# Designing an antibody Fv against Regulator of G-protein signaling 3

The target is vertebrate Regulator of G-protein signaling 3: MEMFSRQQKQLLLLSFANVPSFLHRPTPEEALKWGDSLEKLLLHKYGLAAFRAFLRTEFSEENLEFWLACEEFKKIKSQSKMVSKAKKIFAEYIAIQSCKEVNLDSYTREHTKENLQNITRSCFDLAQKRIYGLMEKDSYPRFLRSDLYLDIINQKKGSSPL

The starting heavy and light chains, each numbered sequentially: VH: QVQLVQSGAEVKKPGASVKVSCKASGYTSDKLGVSWVRQAPGQGIEWMGWIRPYDGKTNYAQKVQGRVTMTTDRSTSTAYMDLRSLRSDDTAVYYCARKYYDESSDGDYYKDKLVWGQGTTVTVSS VL: DVVMTQSPLSLPVTLGQPASISCRSSQSLLYLGLITFLNWFQQRPGQSPRRLIYKASNRDSGVPDRFSGSGSGTDFTLKISRVEAEDVGFYYCMQSLERPLTFGGGTKVEIK

A model of the two together, with the target as the first chain:
């Protein structure tokens, strides 16, 4: 009867919606530039996908997902959709014990909670900056030394680069 | 080299609690998570959950949600798994596992390694 | 939850002969076209699990080259090119794409 559950239907849709498998692979020269800054890494479509995959190996992908959600939020034109999205972002990433809670100090968390009373495009800016800094100091340096990144800049399985 | 040393075997009655420790020695990173799994006698391996030492964020498997608390003590490099309201089907060997990055090869490469504790046998019987 | 199905459950093998273990996941383990979150573990009698393979085909450090992993998407294989006496034990696949992390039911490798 129901050959496919709701979950199985989502799996079928996602099998063809796996966009990174269709991204143009970078040259080693392009990928080397990701070492200049986290900004350059995150602004490159393939670089972003690689970093996201790396963070998943460390169970810390929620930091990047939150940062991306904030970037998407700032592009919303409709006030009603912006309000709805802001509440979703807060509930998913900022609320204490949320399933994807990001690491924020208590001041930043309360400041963001207060911003929800008058939602603007900037309501997550402090939290977003905090999480960006966390990735820049922690995960990003490790990514640059991971076999994932080094395979991309060498275009093959790495021998010892020196 | 990194080693994970777990606390000794425990025998408990139904309804009791058990707290298993997992101490890291050698190189450690406070930022990488600790996973806990268990293996009942003659059975496969079941993931119980994970804790991030930096901020104590946890994810628990639904089967043990509400009965398990995972904590860390960063000053002693020790992770803890506290399982309450024990049942006979909680009888298992409990393992901690931790990722670390080994910098010893080539200088420019981190080698991803996964280290396991020796296991802690918990027996729940009346 | 992602279901991991292993076969066979028991695999008696003659020393020096190849062995092959299959694992199937209920969803694709390929993430963003870049990483396949499939791992293989060996558990010798009385010991902790040991990771053999990560990312479907990458051998962990110190793992003999007679062990190889292959596959993508939902179908994966662990091969031992020439079984040695020390290879006796249980083998598990594990997906690390989705939480909770889930293991296959295991395959017991034993010498005939």
């Amino acid at each position: 009867m129901e050959m496919f559950s709701r979950q199985q239907k989502q799996l079928l849709l996602l099998s063809f919606a796996n966009v990174p498998s269709f991204l143009h692979r970078p040259t080693p020269e392009e990928a080397l530039k990701w070492g200049d800054s986290l900004e350059k890494l995150l602004l490159h479509k393939y670089g972003l996908a690689a970093f996201r995959a790396f963070l998943r190996t460390e169970f810390s992908e929620e930091n990047l997902e939150f940062w991306l959600a904030c970037e998407e939020f700032k592009k919303i034109k409709s006030q009603s959709k912006m309000v709805s999205k802001a509440k979703k972002i807060f509930a998913e990433y900022i609320a204490i014990q949320s399933c994807k809670e990001v690491n924020l100090d208590s001041y930043t968390r309360e400041h963001t909670k207060e911003n929800l009373q008058n939602i603007t495009r900037s309501c997550f800016d402090l939290a977003q900056k905090r999480i960006y800094g966390l990735m820049e100091k922690d995960s990003y340096p490790r990514f640059l030394r991971s076999d994932l990144y080094l395979d991309i800049i060498n275009q093959k399985k790495g021998s010892s680069p020196l | 080299q990194v080693q994970l040393v777990q606390s000794g075997a425990e025998v408990k009655k139904p309804g009791a609690s058990v707290k298993v420790s997992c101490k890291a020695s050698g190189y450690t990173s406070d930022k990488l998570g600790v996973s806990w799994v268990r293996q009942a006698p003659g059975q496969g391996i079941e993931w119980m959950g994970w804790i991030r030492p930096y901020d104590g964020k946890t994810n628990y498997a639904q089967k043990v949600q509400g009965r398990v608390t995972m904590t860390t003590d960063r000053s002693t490099s020790t992770a803890y798994m506290d399982l309450r309201s024990l049942r006979s089907d909680d009888t298992a060997v409990y393992y901690c596992a931790r990722k670390y990055y080994d910098e010893s090869s080539d200088g420019d490469y981190y080698k991803d390694k996964l280290v396991w504790g020796q296991g802690t046998t918990v027996t729940v019987s009346s | 939850d992602v279901v991991m199905t292993q076969s066979p459950l028991s695999l008696p093998v003659t020393l020096g002969q190849p062995a092959s273990i299959s694992c199937r996941s209920s969803q694709s383990l390929l993430y963003l076209g870049l990483i396949t979150f499939l791992n293989w573990f060996q558990q010798r009698p009385g010991q902790s699990p040991r990771r053999l393979i990560y990312k479907a085909s990458n051998r962990d450090s110190g793992v003999p080259d007679r062990f190889s992993g292959s596959g993508s998407g939902t179908d994966f294989t662990l091969k031992i090119s020439r079984v040695e006496a020390e290879d006796v034990g249980f083998y598990y696949c594990m997906q690390s794409l989705e939480r909770p992390l889930t293991f296959g039911g295991g395959t017991k490798v034993e010498i005939k």

Every structure and binding outcome here comes from prediction, and none from measurement.

## The heavy chain's first and third loops

What does glutamate in place of heavy Leu32 do to predicted affinity? It lowers it sharply. Leucine rests against target Glu58, whereas the glutamate design finds no reliable pose. Setting one acid beside another is the likely trouble. The starting antibody remains the parent, the best design so far, on which the next swap is made.

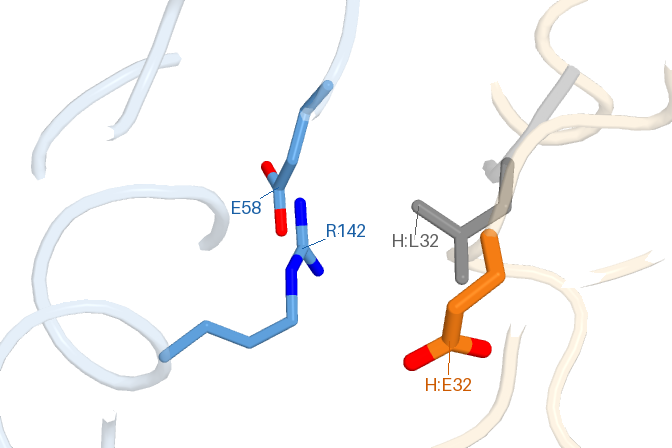
Glutamate in place of heavy Leu32 near target Glu58 and Arg142, with the old side chain gray, the new one orange and target residues blue. Dashes in these pictures mark polar contacts in a single prediction; the text counts only contacts that most of the models share.

Does asparagine in place of heavy Asp108 improve or spoil modelled binding? It improves it, and this design becomes the parent. Aspartate only grazes target Arg145, and asparagine grazes Arg145 and Leu150. Elsewhere, heavy Glu103 gains a salt bridge to Arg145, and heavy Lys57 gains one to target Glu62 while moving its hydrogen bond from the backbone of target Cys99 to that of Glu101. The benefit may therefore be indirect, with the neutral amide letting an acid-rich loop settle differently.

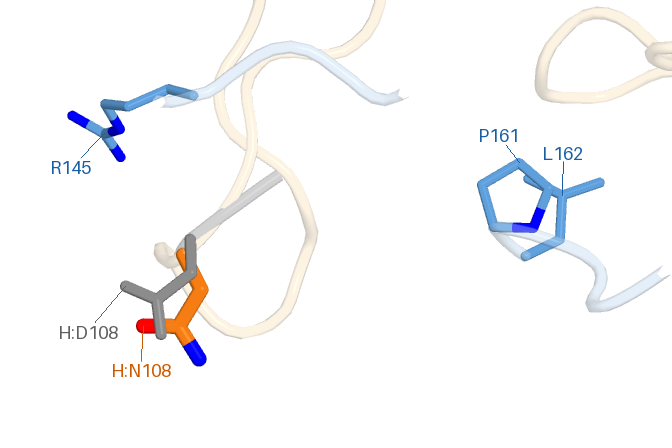
Asparagine in place of heavy Asp108, with target Arg145, Pro161 and Leu162.

Would phenylalanine in place of both heavy Leu32 and heavy Tyr109 make the antibody bind any differently? Essentially no, by prediction, so the parent stays. Heavy Phe32 keeps target Glu58 and reaches Arg142, while heavy Phe109 keeps target Leu150 and reaches Arg145. Touching more of the target does not necessarily mean holding it better.

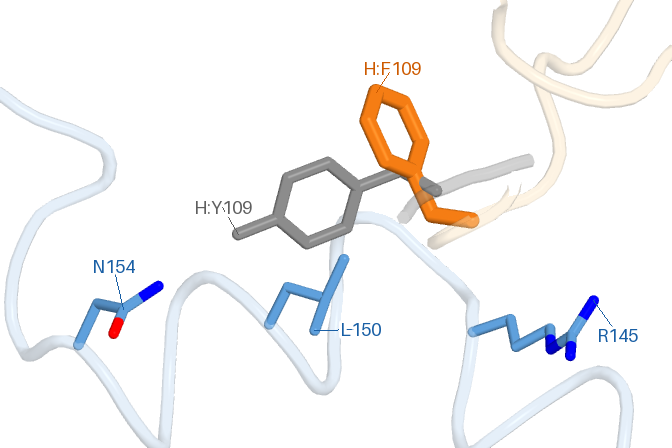
Phenylalanine in place of heavy Tyr109, with target Arg145, Leu150 and Asn154.

Does histidine in place of heavy Tyr109 leave the target more firmly bound? Yes, in the model, and the swap is kept. Both rings lie against target Leu150. Heavy Lys57 returns to the target's Cys99 backbone and heavy Lys99 loses a hydrogen bond to target Thr57, neither of which explains the gain. A smaller polar ring may simply fit better beside target Asp147.

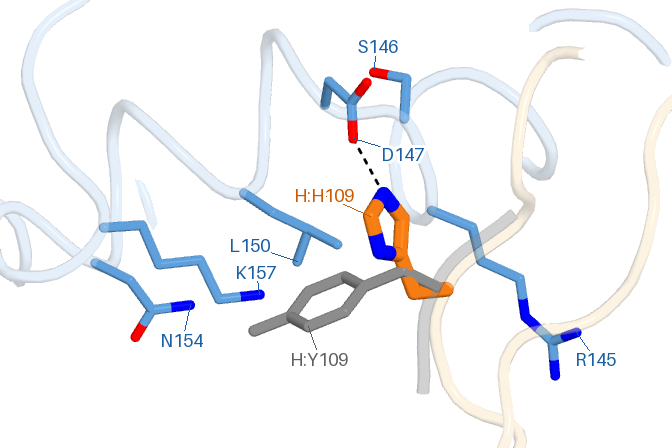
Histidine in place of heavy Tyr109, with target residues including Arg145, Asp147 and Leu150.

## The light chain's side of the interface

What does histidine in place of light Tyr54 do to computed affinity? Nothing meaningful, and the parent is unchanged. This framework tyrosine only brushes target Asp147, and histidine makes no lasting contact, while heavy Lys99 regains its bond to target Thr57. The touch on Asp147 seems dispensable.

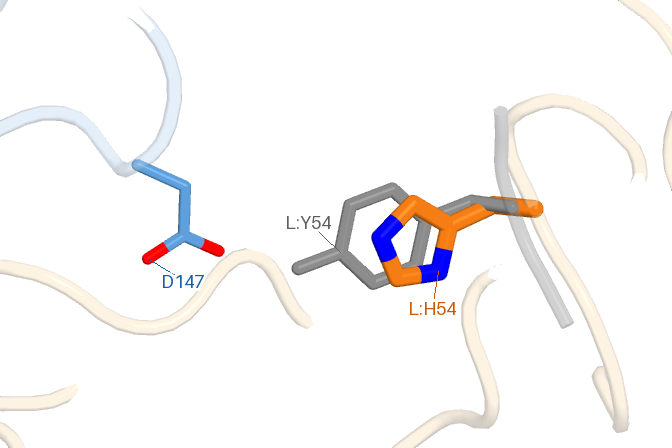
Histidine in place of light Tyr54, with target Asp147.

Do tryptophan in place of light Phe37 and asparagine in place of light Tyr54 help or harm predicted binding? They harm it badly and are dropped. Phenylalanine sits against target Arg56 and Thr57; tryptophan adds Ala53, and asparagine loses Asp147. Although heavy Lys99 engages Thr57 more, light Leu34 and Ile35 come away from Ala53, and light Leu97 stops leaning on Arg56. The larger ring may crowd its neighbours off this helix, but either swap could be responsible.

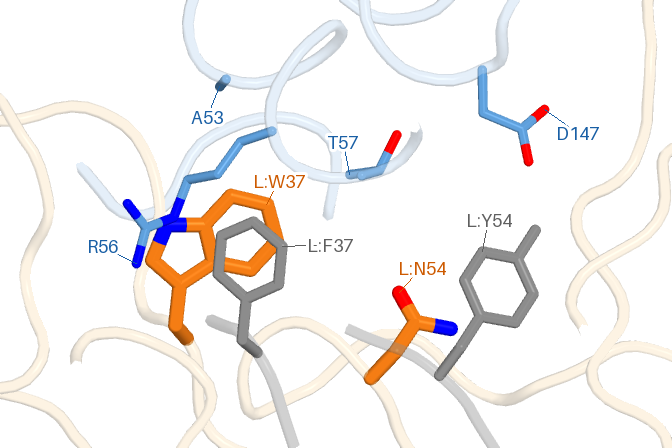
Tryptophan in place of light Phe37 and asparagine in place of light Tyr54, with target Ala53, Arg56, Thr57 and Asp147.

Would aspartate in place of light Ser96 change the strength of binding? Not appreciably, the prediction says, and it is not kept. Serine has no regular partner, and aspartate just reaches target Phe59. Target Glu62 trades its salt bridge with heavy Arg52 for one with light Arg99, apparently an even exchange.

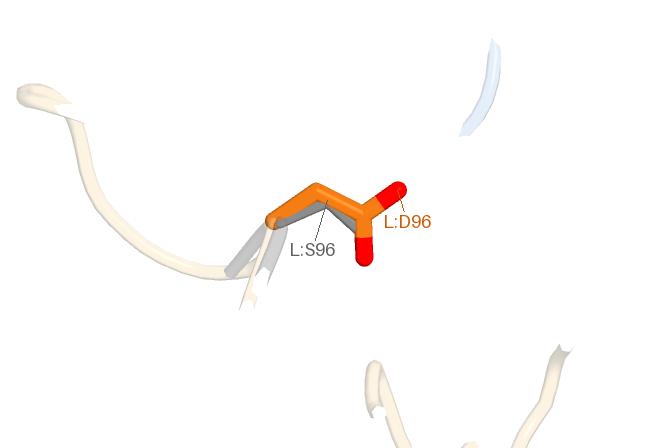
Aspartate in place of light Ser96, with no target residue close enough to draw.

Is the target held more firmly with valine in place of light Tyr54? No, it is predicted to be held far less firmly, so tyrosine stays. Valine loses the touch on target Asp147 and the pose shifts: light Tyr31 gains a hydrogen bond to target Arg56, while heavy Tyr110 loses one to target Arg145. Histidine also gives up Asp147, yet at no cost, so we can infer that a flat ring here matters more for supporting the antibody's own loops.

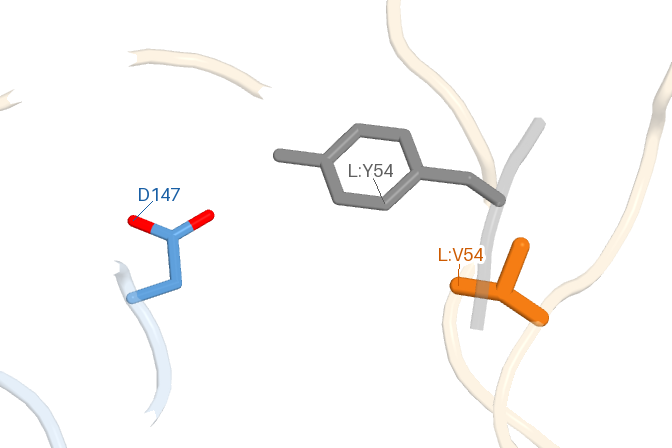
Valine in place of light Tyr54, with target Asp147.

## In and around the heavy loops

What do arginine in place of heavy Lys99 and leucine in place of heavy Tyr110 do to expected affinity? They raise it, and both pass into the parent. Arginine keeps lysine's hydrogen bond to the backbone of target Thr57. Leucine, like tyrosine, lies against target Arg142 and Arg145 and bonds backbone to backbone with Arg145, though it gives up tyrosine's other hydrogen bond to that residue. Heavy Lys31 also comes to rest on Arg142. The long aliphatic stems of arginines can suit a leucine, but we cannot credit either swap alone.

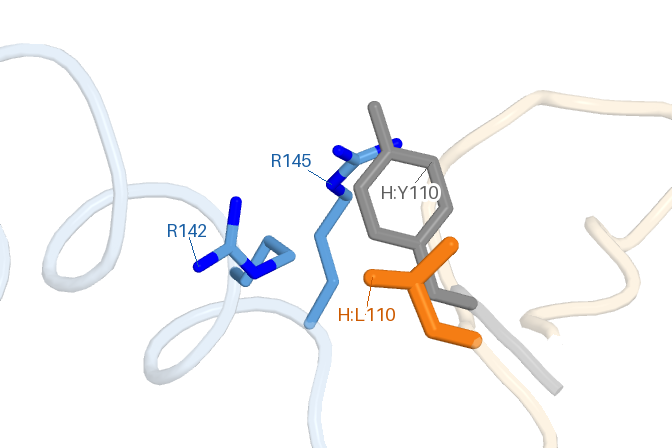
Leucine in place of heavy Tyr110, with target Arg142 and Arg145.

Does isoleucine in place of heavy Val34 improve or spoil binding? It seems to do neither in the model, and valine stays. Neither residue holds a contact with the target, and the extra carbon appears to be easily accommodated.

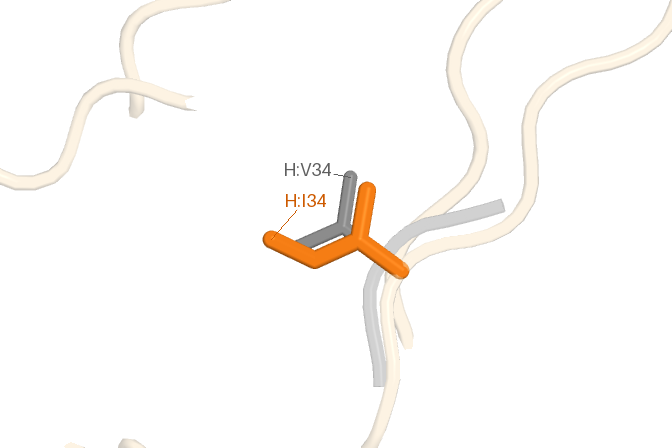
Isoleucine in place of heavy Val34, with no target residue within drawing range.

Would that same isoleucine make a difference together with aspartate in place of heavy Leu114? No, predicted binding is much the same, and neither is kept. Both positions stay clear of the target before and after.

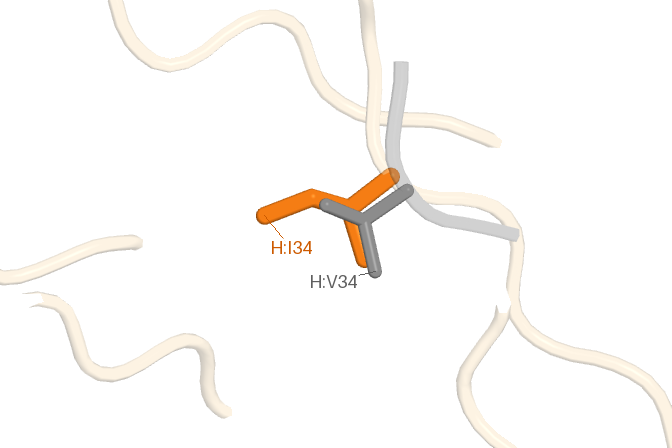
Isoleucine in place of heavy Val34 in the paired design, with no target residue near enough to show.

Does valine in place of heavy Lys31 tighten the hold on the target? No, the computed hold is about as firm, and lysine stays. Lysine forms a salt bridge with target Asp138 but also brings its positive charge close to target Arg142. Valine only rests against Arg142, so the lost attraction and the relieved repulsion plausibly cancel.

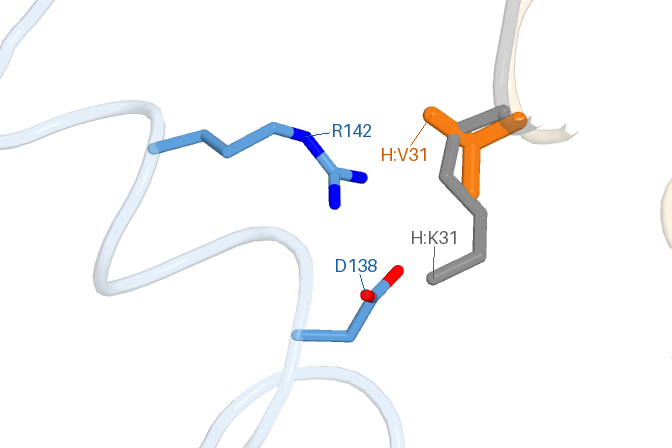
Valine in place of heavy Lys31, with target Asp138 and Arg142.

What does aspartate in place of heavy Leu114 do on its own? Predicted affinity holds steady, as does the parent. Neither side chain engages the target, and this result suggests that the earlier pair was not hiding opposing effects.

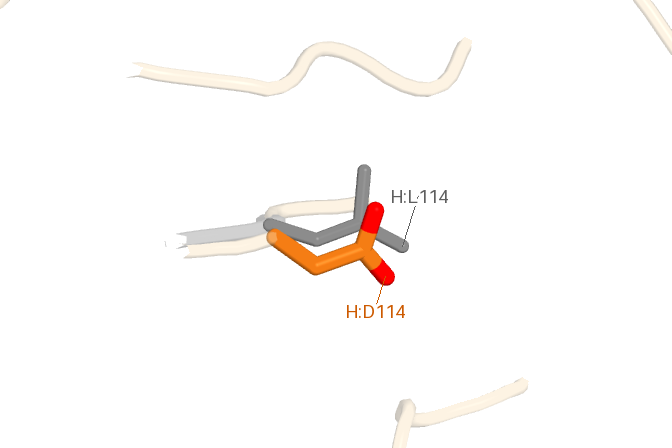
Aspartate in place of heavy Leu114, with no target residue close enough to draw.

## Contacts around the target's Arg56 and Glu58

Do methionine in place of light Ser28 and aspartate in place of light Leu97 help or hurt? They hurt modelled binding and are discarded. Light position 28 has no stable contact either way. Aspartate keeps leucine's backbone hydrogen bond to target Arg56, but neighbouring light Glu98 loses its salt bridge to that arginine. Light Leu34 also leaves target Ala53 for Leu23 and Leu162, and heavy Arg99 settles against target Thr57. A second acid may disturb the existing charge pair, though the swaps are not tested separately.

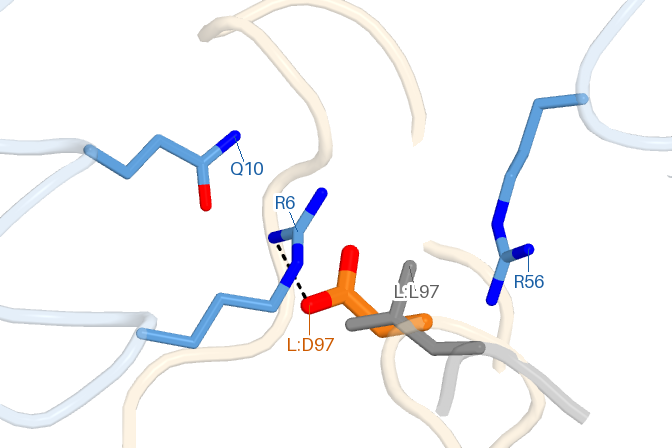
Aspartate in place of light Leu97, with target Arg6, Gln10 and Arg56.

Would glutamate in place of heavy Leu32 leave the present parent binding any differently? Yes, it is predicted to bind more weakly, so leucine stays. The contact with target Glu58 disappears, and a new one between light Leu32 and target Val19 does not make up for it. Repulsion between acids fits both glutamate designs, and also fits the tolerance of uncharged phenylalanine in its paired design.

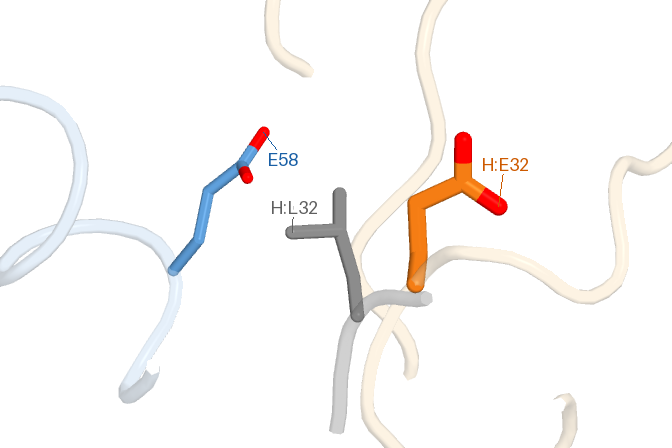
Glutamate in place of heavy Leu32, with target Glu58.

Is the target bound more firmly with tryptophan in place of heavy Tyr54 and tyrosine in place of light Phe37? No, far less firmly by prediction, and neither is kept. Heavy Tyr54 skims target Asn103 and Leu134, while tryptophan skims Glu58 and Phe59 instead. Light Tyr37 keeps target Arg56 and hydrogen-bonds to the Ala53 backbone, but leaves Thr57.

The pose shifts as well. Heavy His109 comes against target Asp147, but light Glu98 loses its bridge to Arg56, light Arg99 leaves Phe59, and heavy Lys31 no longer rests on Asp138. Added bulk at either position may be the cause.

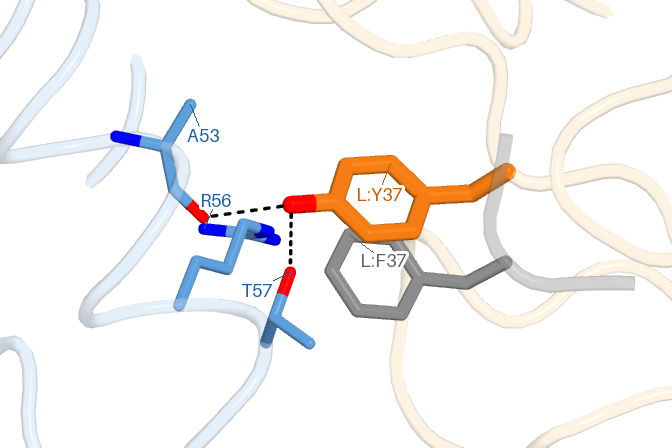
Tyrosine in place of light Phe37, with target Ala53, Arg56 and Thr57.

## The heavy chain's third loop

What does glutamate in place of heavy Asp102 do to predicted affinity? Nothing of note, and aspartate stays. The charge is the same, and neither side chain finds a steady partner on the target.

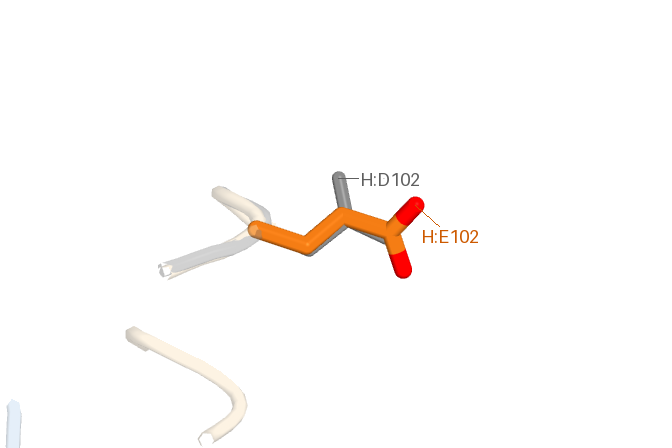
Glutamate in place of heavy Asp102, with no target residue within drawing range.

## What the target asks of a binder

The best design carries heavy Arg99, Asn108, His109 and Leu110 with the original light chain. It is predicted to bind far better than the starting antibody, through a confidently modelled interface.

Its sequences are: VH: QVQLVQSGAEVKKPGASVKVSCKASGYTSDKLGVSWVRQAPGQGIEWMGWIRPYDGKTNYAQKVQGRVTMTTDRSTSTAYMDLRSLRSDDTAVYYCARRYYDESSDGNHLKDKLVWGQGTTVTVSS VL: DVVMTQSPLSLPVTLGQPASISCRSSQSLLYLGLITFLNWFQQRPGQSPRRLIYKASNRDSGVPDRFSGSGSGTDFTLKISRVEAEDVGFYYCMQSLERPLTFGGGTKVEIK

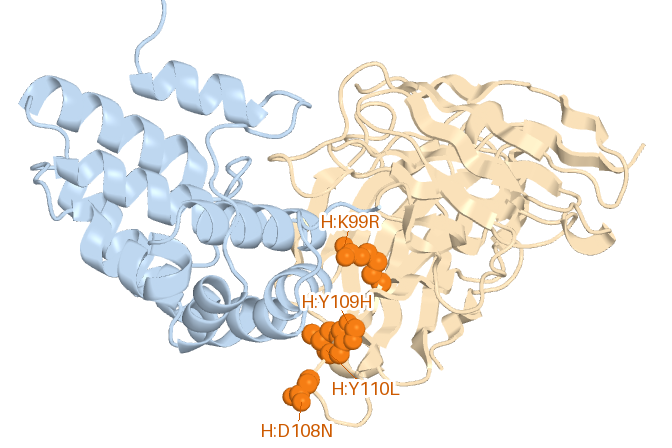
The whole final complex, with the target pale blue, the antibody pale orange and the side chains that differ from the start as orange spheres.

The predictions favor hydrophobic and aromatic cover for the target helix running from Tyr46 to Thr57, supplied by light Tyr31, Leu32, Leu34, Ile35 and Phe37. Target Arg56 takes a salt bridge from light Glu98 and a backbone hydrogen bond from light Leu97, while heavy Arg99 bonds to the target's Thr57 backbone. Target Phe59 is enclosed by heavy Trp50, light Arg99 and light Leu101, and target Glu62 pairs with basic heavy Arg52 and Lys57. Many of these residues are never varied, so the case for them rests on modelled contacts alone.

Beside target Glu58, the predictions favor uncharged side chains: heavy Leu32 for packing and heavy Tyr101 for a hydrogen bond. Around target Arg142 and Arg145, they favor nonpolar packing and a backbone bond from heavy Leu110, an acid at heavy 103 and a neutral amide at heavy 108. A small polar ring suits heavy 109, where histidine lies on target Leu150 and, in the final model, hydrogen-bonds to Asp147.

The predictions argue against an acid at heavy 32 and against trading the ring at light 54 for valine. Less certainly, because the swaps come in pairs, they discourage enlarging light Phe37 or heavy Tyr54 and placing a second acid beside light Glu98.